The target is FMN reductase (NADH) NtaB.

Target sequence: MDSLEAFLKAWGSYPTGVSVVTSIEPDGSVHGMAANGINSVSLDPLLVLVCVGHNRNSYPLIKEAGRFAINILSQEQQAIASYYAGPAEARNADFDVAFTYTDSGAAFIDGSIASMDCRTVNEHVEGDHTVFIGAVERIDVNDGEALAYSQGKFGRVVMDDA

Starting binder sequence: MSEEEKFFEKSLEKLREILEELGLTAEEFKEEYEKIKRYNLNGTSVDEEEEKKAAEIFKLMYKYFKENEYKDVKFSKEEFYLLMEAMIEELAR

Modelled complex:
């Protein structure tokens, strides 16, 4: 197993939620990127990070806009996850993701268990990715169970007996 | 057998036909689809030719779904992506 393959399999063993990072295109339409390269960075101020590969269409959009939104998906949103995580050229206009727009113009995916509207405050080029640091300007938290990703598959979190 | 079950079985046959025409086994396509998801979720992409090949299969299946959509068997666009995941898993079993 080569190093890249081993690296990706190692990360596949680390269960995560599933997010879609949304950006606004120049024509006003919403672009989405399924992503697990997100994390909390700071509690004062509220900062997050998103890791975006330079070969992704979201990269120039986030860089030029200076903003992005993070949408943490619920178990009911596996179709949205599959849409954004699947082959990019298979996406088509017939798949309607419903959005609510913030005062900054960011698009929150309706039904997400959490969404955050972020203003880029720093960026760090790291190899073939850029780490964007975002100041969180709006947070919506909603009822729902998180969609999980582990071992290459979407799933759900099952809690031990309570 | 329900109409949904009949449609699923016919769709499996269609996917098998498409894969055969493209010289792919069901296992090879499942592995490629999982690789695409893994790369995309890690903020990167597989190369353009890999993506285009997988996308063509998705587009051909979507066309099949639209051409065979019946009033009693209606599939939303969301259901297409869920069914593709299910079909890929089932065919490679």
């Amino acid at each position: 197993m080569d190093s890249l393959e081993a690296f990706l399999k190692a990360w596949g063993s680390y269960p995560t939620g599933v997010s879609v990072v949304t950006s606004i295109e120049p024509d006003g339409s919403v672009h989405g990127m399924a992503a697990n390269g997100i994390n909390s960075v700071s509690l004062d101020p509220l900062l997050v990070l998103v890791c975006v590969g330079h070969n992704r269409n979201s990269y120039p959009l986030i860089k030029e806009a200076g903003r992005f939104a993070i949408n943490i998906l619920s178990q009911e949103q596996q179709a949205i996850a599959s849409y954004y995580a699947g082959p990019a050229e298979a996406r088509n206009a017939d798949f309607d993701v419903a959005f609510t727009y913030t005062d900054s113009g960011a698009a929150f995916i309706d039904g997400s268990i959490a969404s955050m509207d972020c203003r880029t405050v720093n960026e760090h080029v790291e190899g073939d990715h850029t780490v964007f640091i975002g100041a969180v300007e709006r947070i919506d938290v909603n009822d729902g169970e998180a969609l999980a990703y582990s071992q290459g598959k979407f799933g759900r979190v099952v809690m031990d007996d309570a | 057998m329900s109409e949904e079950e009949k449609f699923f079985e016919k769709s499996l046959e269609k996917l098998r036909e498409i894969l055969e025409e493209l010289g792919l086994t069901a296992e090879e396509f499942k592995e490629e689809y999982e690789k695409i998801k893994r790369y995309n979720l890690n903020g990167t992409s597989v190369d353009e030719e890999e993506e285009k090949k997988a996308a063509e299969i998705f587009k051909l299946m979507y066309k099949y779904f639209k051409e065979n959509e019946y009033k009693d068997v209606k599939f939303s666009k969301e259901e297409f992506y869920l069914l593709m995941e299910a079909m890929i898993e089932e065919l490679a079993r």

Every structure and outcome here comes from prediction, and no binding has been measured.

## Positions 41 and 42

What happens if we change the binder's leucine 41 to lysine and asparagine 42 to tyrosine? The variant comes out far behind in the prediction, compared with the parent, the best design so far. Leu41 lay against the target's Ala34, Ala35, Asn36 and Tyr149, and Asn42 against its Leu8. Now the binder cannot be placed with confidence. A charge in that largely nonpolar pocket is a plausible cause, though the bulky tyrosine could also be responsible.

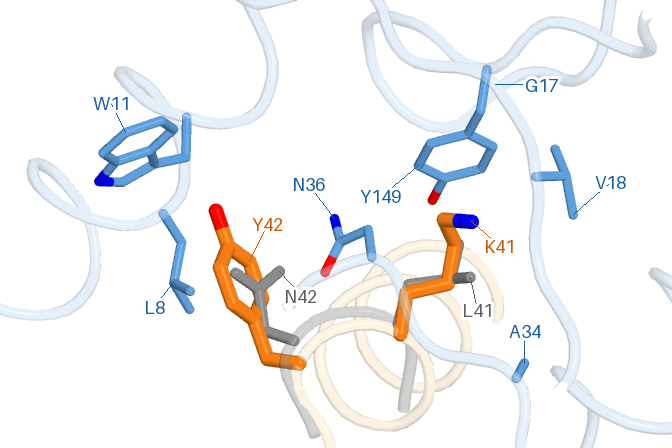
Leucine 41 to lysine and asparagine 42 to tyrosine near the target's Leu8, Ala34 and Tyr149, with old side chains gray, new ones orange and target residues blue. Each close-up shows one of several predicted models, with close polar atoms joined by dashes; the description keeps to bonds found in a majority of the models.

## Positions 41 and 58

How about leucine 41 to valine, with phenylalanine 58 to arginine? This pair comes out plainly behind. Valine keeps the backbone hydrogen bond to the target's Asn36 but no longer reaches Ala34 or Ala35. Arginine gives up phenylalanine's contact with the target's Ala90, gaining a salt bridge to Glu89 and hydrogen bonds to nearby backbone. The new polar contacts may not repay the lost nonpolar packing.

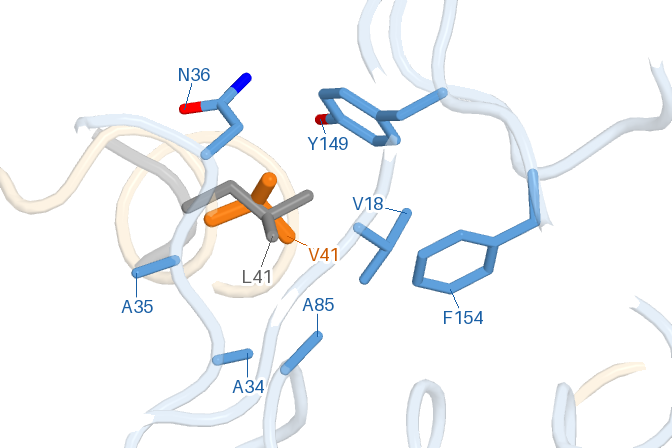
Leucine 41 to valine beside the target's Ala34, Ala35, Asn36 and Tyr149.

## Positions 30 and 59

Does it matter if we change lysine 30 to tyrosine and lysine 59 to glutamate? The prediction puts the variant level with the parent, which stays. Tyrosine removes a positive charge near the target's Lys153 but hardly meets that residue, and position 59 only grazes the target's Glu89 with either charge. Both sites seem too peripheral to count for much here.

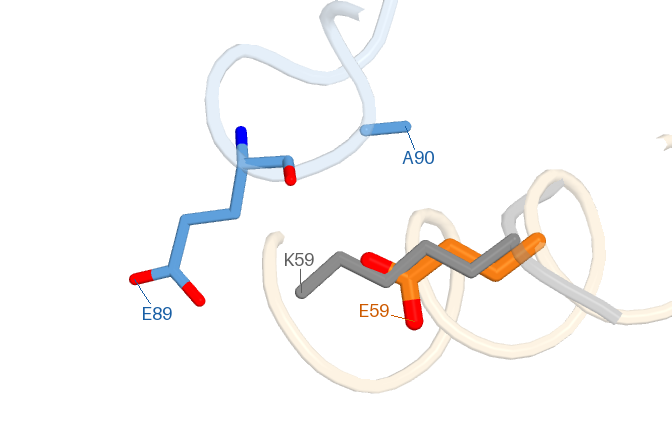
Lysine 59 to glutamate near the target's Glu89 and Ala90.

## Positions 45, 51 and 78

What do serine 45 to aspartate, glutamate 51 to tyrosine and glutamate 78 to arginine do together? They come out plainly behind. Asp45 makes a salt bridge with the target's Arg56, which serine only brushed. But Tyr51 loses the packing and backbone hydrogen bond at the target's Ala88, and Arg78 leaves Ala79 and Phe95 to bond with the backbone of Asp96. Those losses may outweigh the new charge pair.

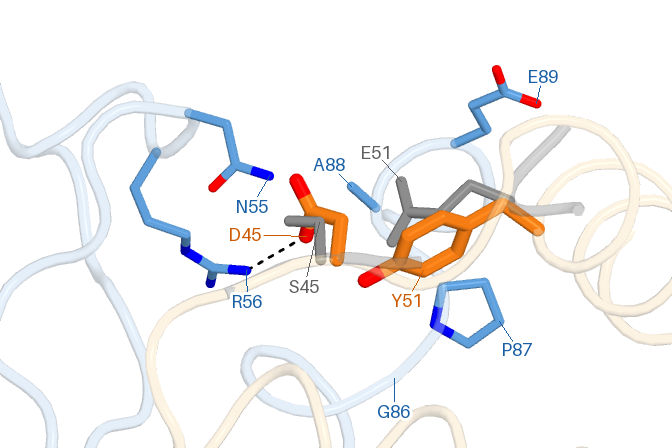
Glutamate 51 to tyrosine and serine 45 to aspartate, with the target's Arg56, Pro87 and Ala88.

## Positions 45, 81 and 85

Where do serine 45 to asparagine, tyrosine 81 to glutamine and glutamate 85 to lysine leave us? Plainly behind the parent in the prediction. Asn45 settles against the target's Asn55, and Lys85 swaps a hydrogen bond with Ser82 for one with Gln78. Gln81 still touches the target's Tyr83 and Phe95 but loses the bond to Ala90's backbone. Removing a ring from these aromatic neighbours may hurt, as may the charge reversal.

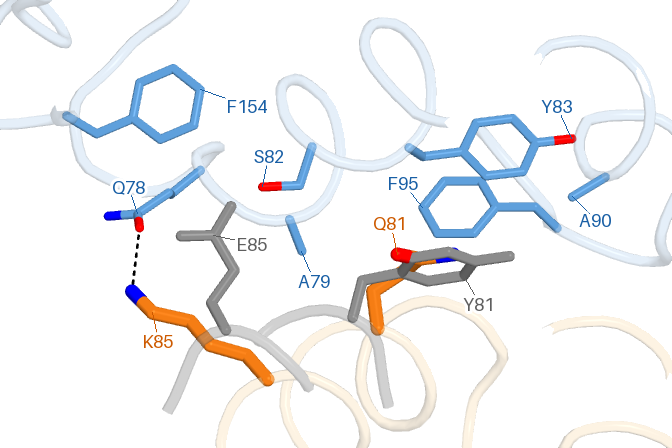
Tyrosine 81 to glutamine and glutamate 85 to lysine among the target's Gln78, Ser82, Tyr83 and Phe95.

## Positions 45 and 85

And if we change serine 45 to lysine and glutamate 85 to aspartate? This variant comes out plainly ahead and becomes the parent. Lysine's long chain rests on the target's Asn55 and Arg56, where serine made little contact. The shorter Asp85 keeps the hydrogen bond to the target's Ser82 and adds Gln78. Either replacement could explain the gain, which comes even though the binder's Tyr81 loses its bond to the target's Ala90.

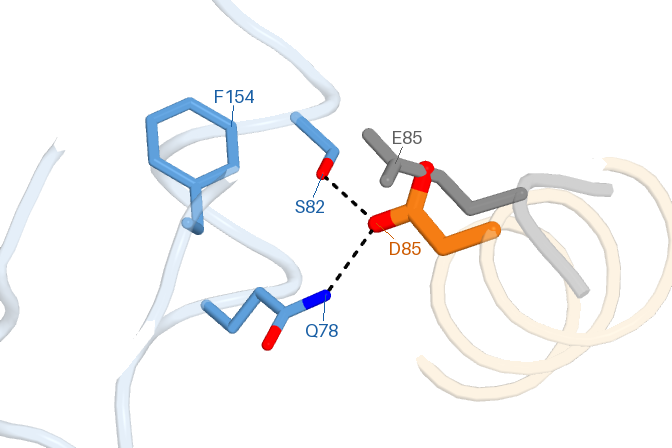
Glutamate 85 to aspartate beside the target's Gln78 and Ser82.

## Positions 38 and 44

What follows from arginine 38 to glutamine and threonine 44 to serine? In the prediction, the variant comes out far behind. Gln38 packs against the target's Leu8 and bonds to its backbone, where arginine was barely in contact. Ser44, however, loses threonine's hydrogen bond to the target's Asn55 and its packing on His129. The binder's Gly43 also loses its backbone bond to the target's Gly53, so the loop may be poorly seated in this parent.

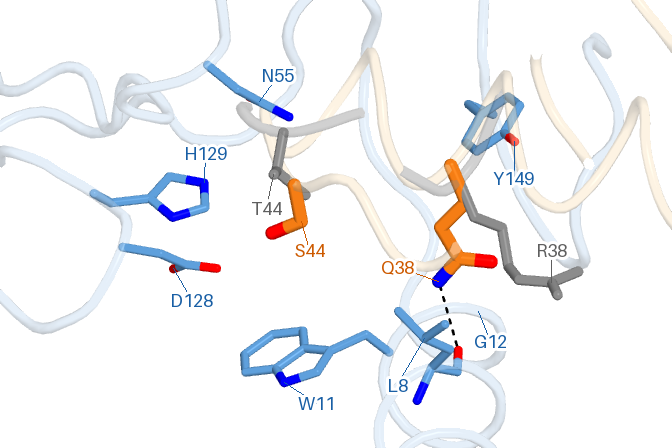
Arginine 38 to glutamine and threonine 44 to serine, with the target's Leu8, Asn55 and His129.

## Positions 42, 77 and 89

How does the binder take asparagine 42 to methionine, lysine 77 to proline and glutamate 89 to asparagine? It comes out plainly ahead, and all three carry forward. Met42 keeps the backbone bond to the target's His129 and adds packing on Phe7 and Leu8, a greasy surface suited to a flexible, nonpolar chain. Pro77 touches the target's Asp94 and Phe95 as lysine did, while Asn89 gives up a salt bridge to Lys153. Methionine is the tempting explanation, but it is not tested alone.

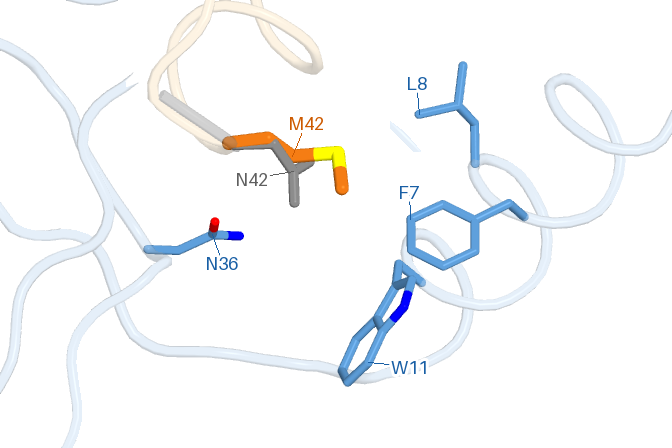
Asparagine 42 to methionine beside the target's Phe7, Leu8 and Trp11.

## Positions 37, 38 and 81

What should we expect from lysine 37 to glutamine, arginine 38 to glutamine and tyrosine 81 to asparagine? The trio comes out plainly behind. Gln38 again bonds to the backbone of the target's Leu8, but Gln37 loses lysine's contacts with Phe154 and Gly152. The small Asn81 no longer reaches the target's Ala79 or Phe95. Thinner packing at both sites probably contributes.

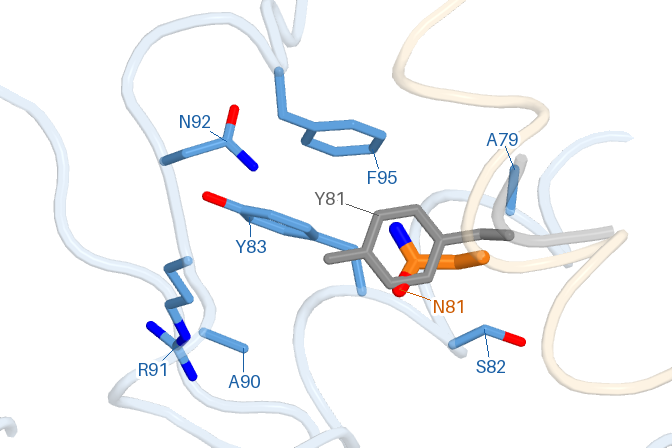
Tyrosine 81 to asparagine among the target's Ala79, Ser82, Tyr83 and Phe95.

## Positions 40, 44 and 46

Suppose we change asparagine 40 to serine, threonine 44 to serine and valine 46 to alanine: what then? The variant comes out even with the parent and is not kept. Ser40 trades hydrogen bonds to the backbone of the target's Ala85 and Gly86 for a new one to Arg56. Ser44 lets go of the target's Asn55 and His129 but keeps its backbone bond to Arg56. Position 46 has no lasting contact either way. This parent apparently tolerates smaller side chains here.

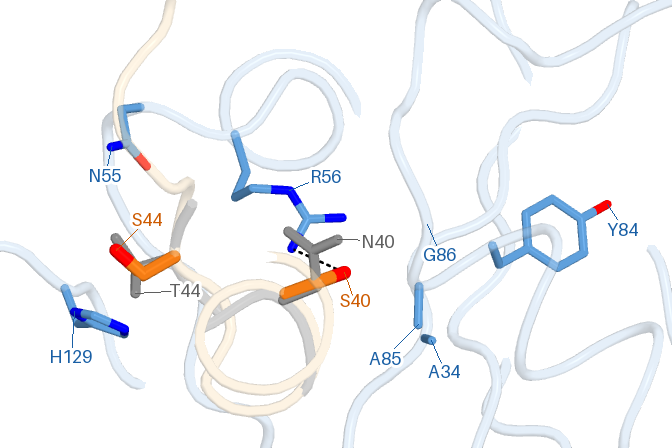
Asparagine 40 to serine and threonine 44 to serine near the target's Asn55, Arg56 and Ala85.

## Positions 40 and 62

What about asparagine 40 to tryptophan, with tyrosine 62 to asparagine? The prediction puts this far behind. Trp40 spreads over the target's Ala85, Gly86 and Pro87 without asparagine's bonds to that backbone. Asn62 bonds to the target's Asn92 but loses tyrosine's hold on Asp94. The binder's Thr44 and Glu51 also lose hydrogen bonds, suggesting that the large ring may displace its neighbours.

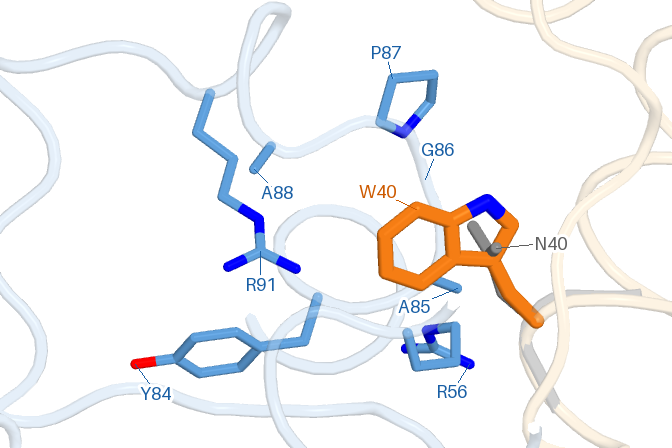
Asparagine 40 to tryptophan beside the target's Arg56, Ala85, Gly86 and Pro87.

## Positions 77 and 81

How do proline 77 to alanine and tyrosine 81 to arginine fare? They come out plainly behind. Ala77 keeps proline's partners, the target's Asp94 and Phe95. Arg81 gains a bond to the backbone of the target's Ala90 but loses packing on Ala79 and Ser82. The contacts point toward position 81, where a flexible charged chain may fit less well than a flat ring, though proline's rigidity could matter too.

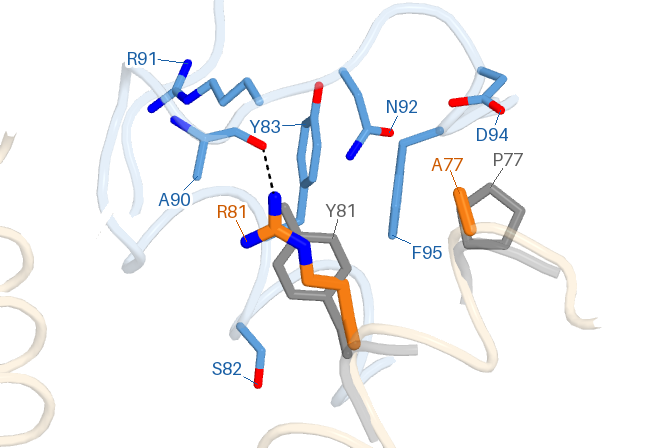
Tyrosine 81 to arginine and proline 77 to alanine near the target's Tyr83, Ala90, Asp94 and Phe95.

## Positions 38, 41 and 85

What comes of arginine 38 to histidine, leucine 41 to proline and aspartate 85 to asparagine? The variant comes out far behind, with no reliable placement on the target. In the parent, Arg38 touches the target's Leu8, Asp85 bonds to Gln78 and Ser82, and Leu41 pairs its backbone with Asn36. Proline lacks a backbone amide hydrogen and tends to disrupt helices, making it the likeliest suspect.

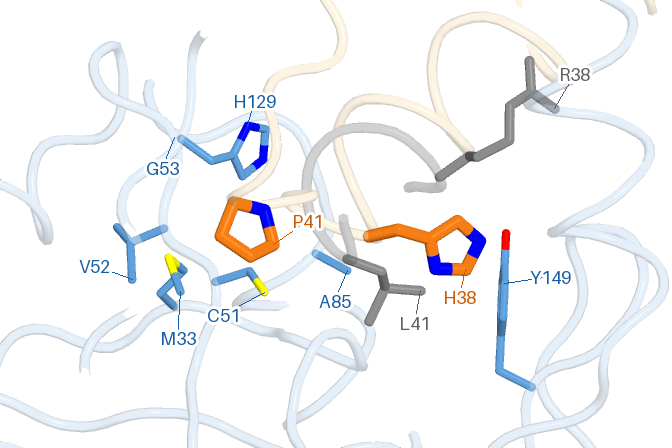
Leucine 41 to proline and arginine 38 to histidine, laid onto the parent's pose, near the target's Ala85, His129 and Tyr149.

## Positions 38, 44 and 73

What if arginine 38 to glutamine and threonine 44 to serine are joined by valine 73 to phenylalanine? This combination comes out plainly ahead and becomes the parent. Gln38 adds its bond to the backbone of the target's Leu8. Ser44 loses Asn55 and His129 on the target but holds Arg56 through its backbone. Position 73 makes no steady contact before or after.

The first two replacements fell far behind in an earlier parent, but this time the binder's Gly43 keeps its bond to the target's Gly53. The changed parent, which includes Met42, or an indirect effect of Phe73 may be responsible. The contacts do not settle which.

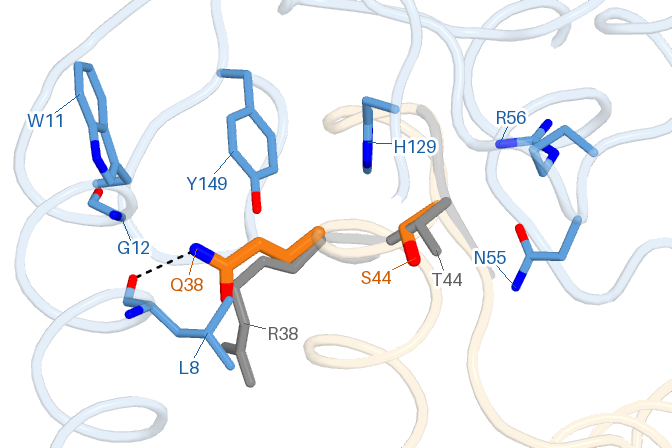
Threonine 44 to serine and arginine 38 to glutamine, with the target's Leu8, Asn55, Arg56 and His129.

## Positions 2, 40 and 78

Do serine 2 to threonine, asparagine 40 to serine and glutamate 78 to alanine shift the balance? The variant comes out level, so the parent stands. Position 2 has no steady target contact. Ser40 drops the bonds to the target's Ala85 and Gly86 but keeps its backbone bond to Arg56, and Ala78 leaves the target's Ala79 while still touching Phe95. The lost contacts appear dispensable.

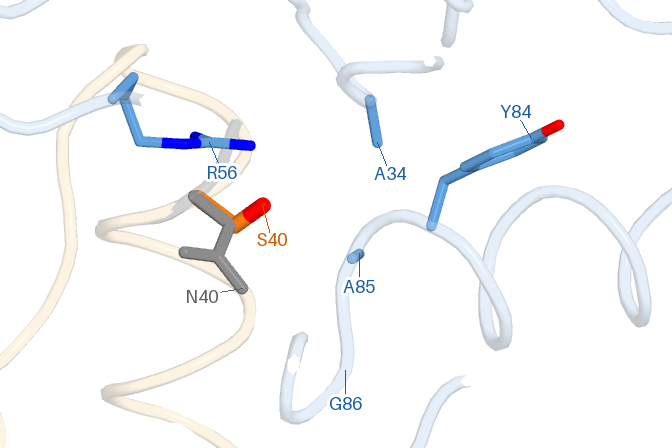
Asparagine 40 to serine near the target's Arg56, Ala85 and Gly86.

## Positions 37 and 58

What is the effect of lysine 37 to methionine and phenylalanine 58 to valine? The prediction is about unchanged, and neither is kept. Met37 loses the target's Ala85 and the bond to Gly152, but stays on Phe154 and adds Tyr149. Val58 covers the target's Pro87 and Ala90 as phenylalanine did. Nonpolar contact seems to be enough at both sites.

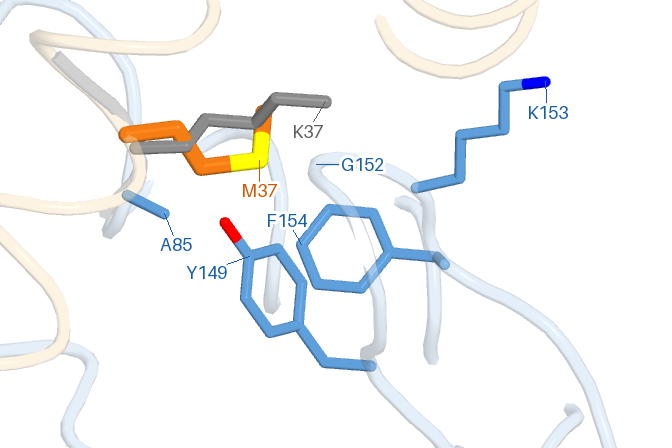
Lysine 37 to methionine beside the target's Tyr149, Gly152 and Phe154.

## Positions 30, 41 and 81

How does the design respond to lysine 30 to proline, leucine 41 to phenylalanine and tyrosine 81 to phenylalanine? It comes out plainly behind. Phe41 keeps leucine's partners and also touches the target's Val18, Asn36, Ala85 and Phe154. Phe81 loses the target's Ala79 and Ser82, while Pro30 moves out of range of Lys153 and puts a proline within a binder helix. Crowding, thinner packing at 81 or helix strain could each explain the result.

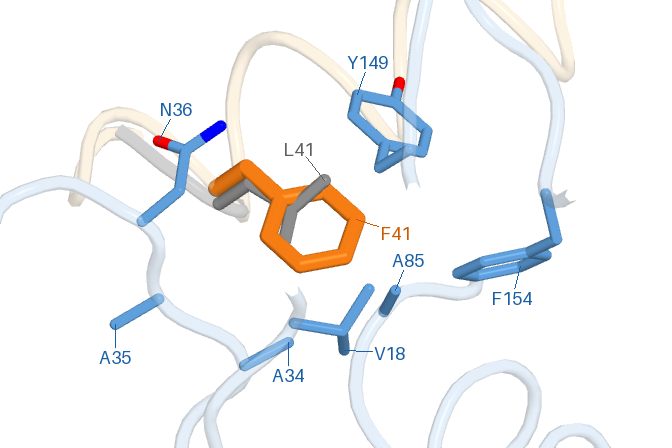
Leucine 41 to phenylalanine among the target's Val18, Ala34, Ala35, Tyr149 and Phe154.

## The design and its target

The best design carries Gln38, Met42, Ser44, Lys45, Phe73, Pro77, Asp85 and Asn89. It comes out far ahead of the start, with a confidently predicted interface.

Final binder sequence: MSEEEKFFEKSLEKLREILEELGLTAEEFKEEYEKIKQYNLMGSKVDEEEEKKAAEIFKLMYKYFKENEYKDFKFSPEEFYLLMDAMINELAR

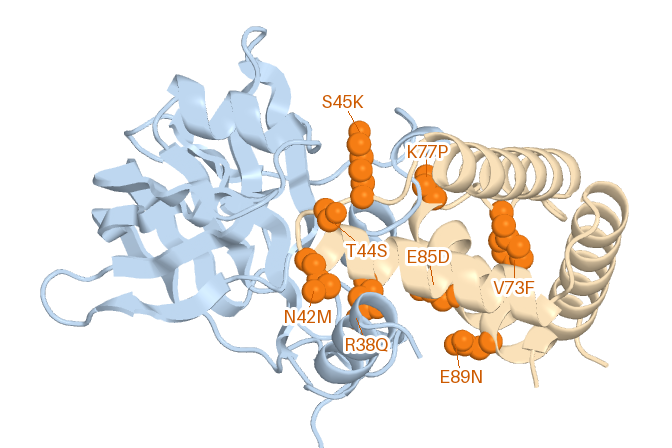
The final complex, with the target pale blue, the binder pale orange and side chains that differ from the start as orange spheres.

So what does this target want? Since replacements came in groups, preferences at single positions remain inferences. The predictions favor a core at binder positions 40 to 44, whose backbone bonds to the target's Arg56, Asn36, His129 and Gly53. Within it, they favor leucine at 41, against the target's Ala34, Ala35 and Tyr149, and methionine at 42, against Phe7, Leu8 and Trp11. Position 40 takes a small polar residue. Gln38 and Ser44 belong to the best design, but their value depends on the rest of the sequence.

Around this core, the predictions favor a long chain at 37 reaching the target's Phe154, lysine at 45 along Asn55 and Arg56, and a nonpolar residue at 58 over Pro87 and Ala90. They also favor tyrosine at 81 against the target's Tyr83 and Phe95, and aspartate at 85 bonding to Gln78 and Ser82.

They argue against replacing Leu41 or Tyr81, since every variant that does so falls behind. They also discourage bulk at 40, proline within the helix that carries Leu41, and giving up close packing to gain a salt bridge.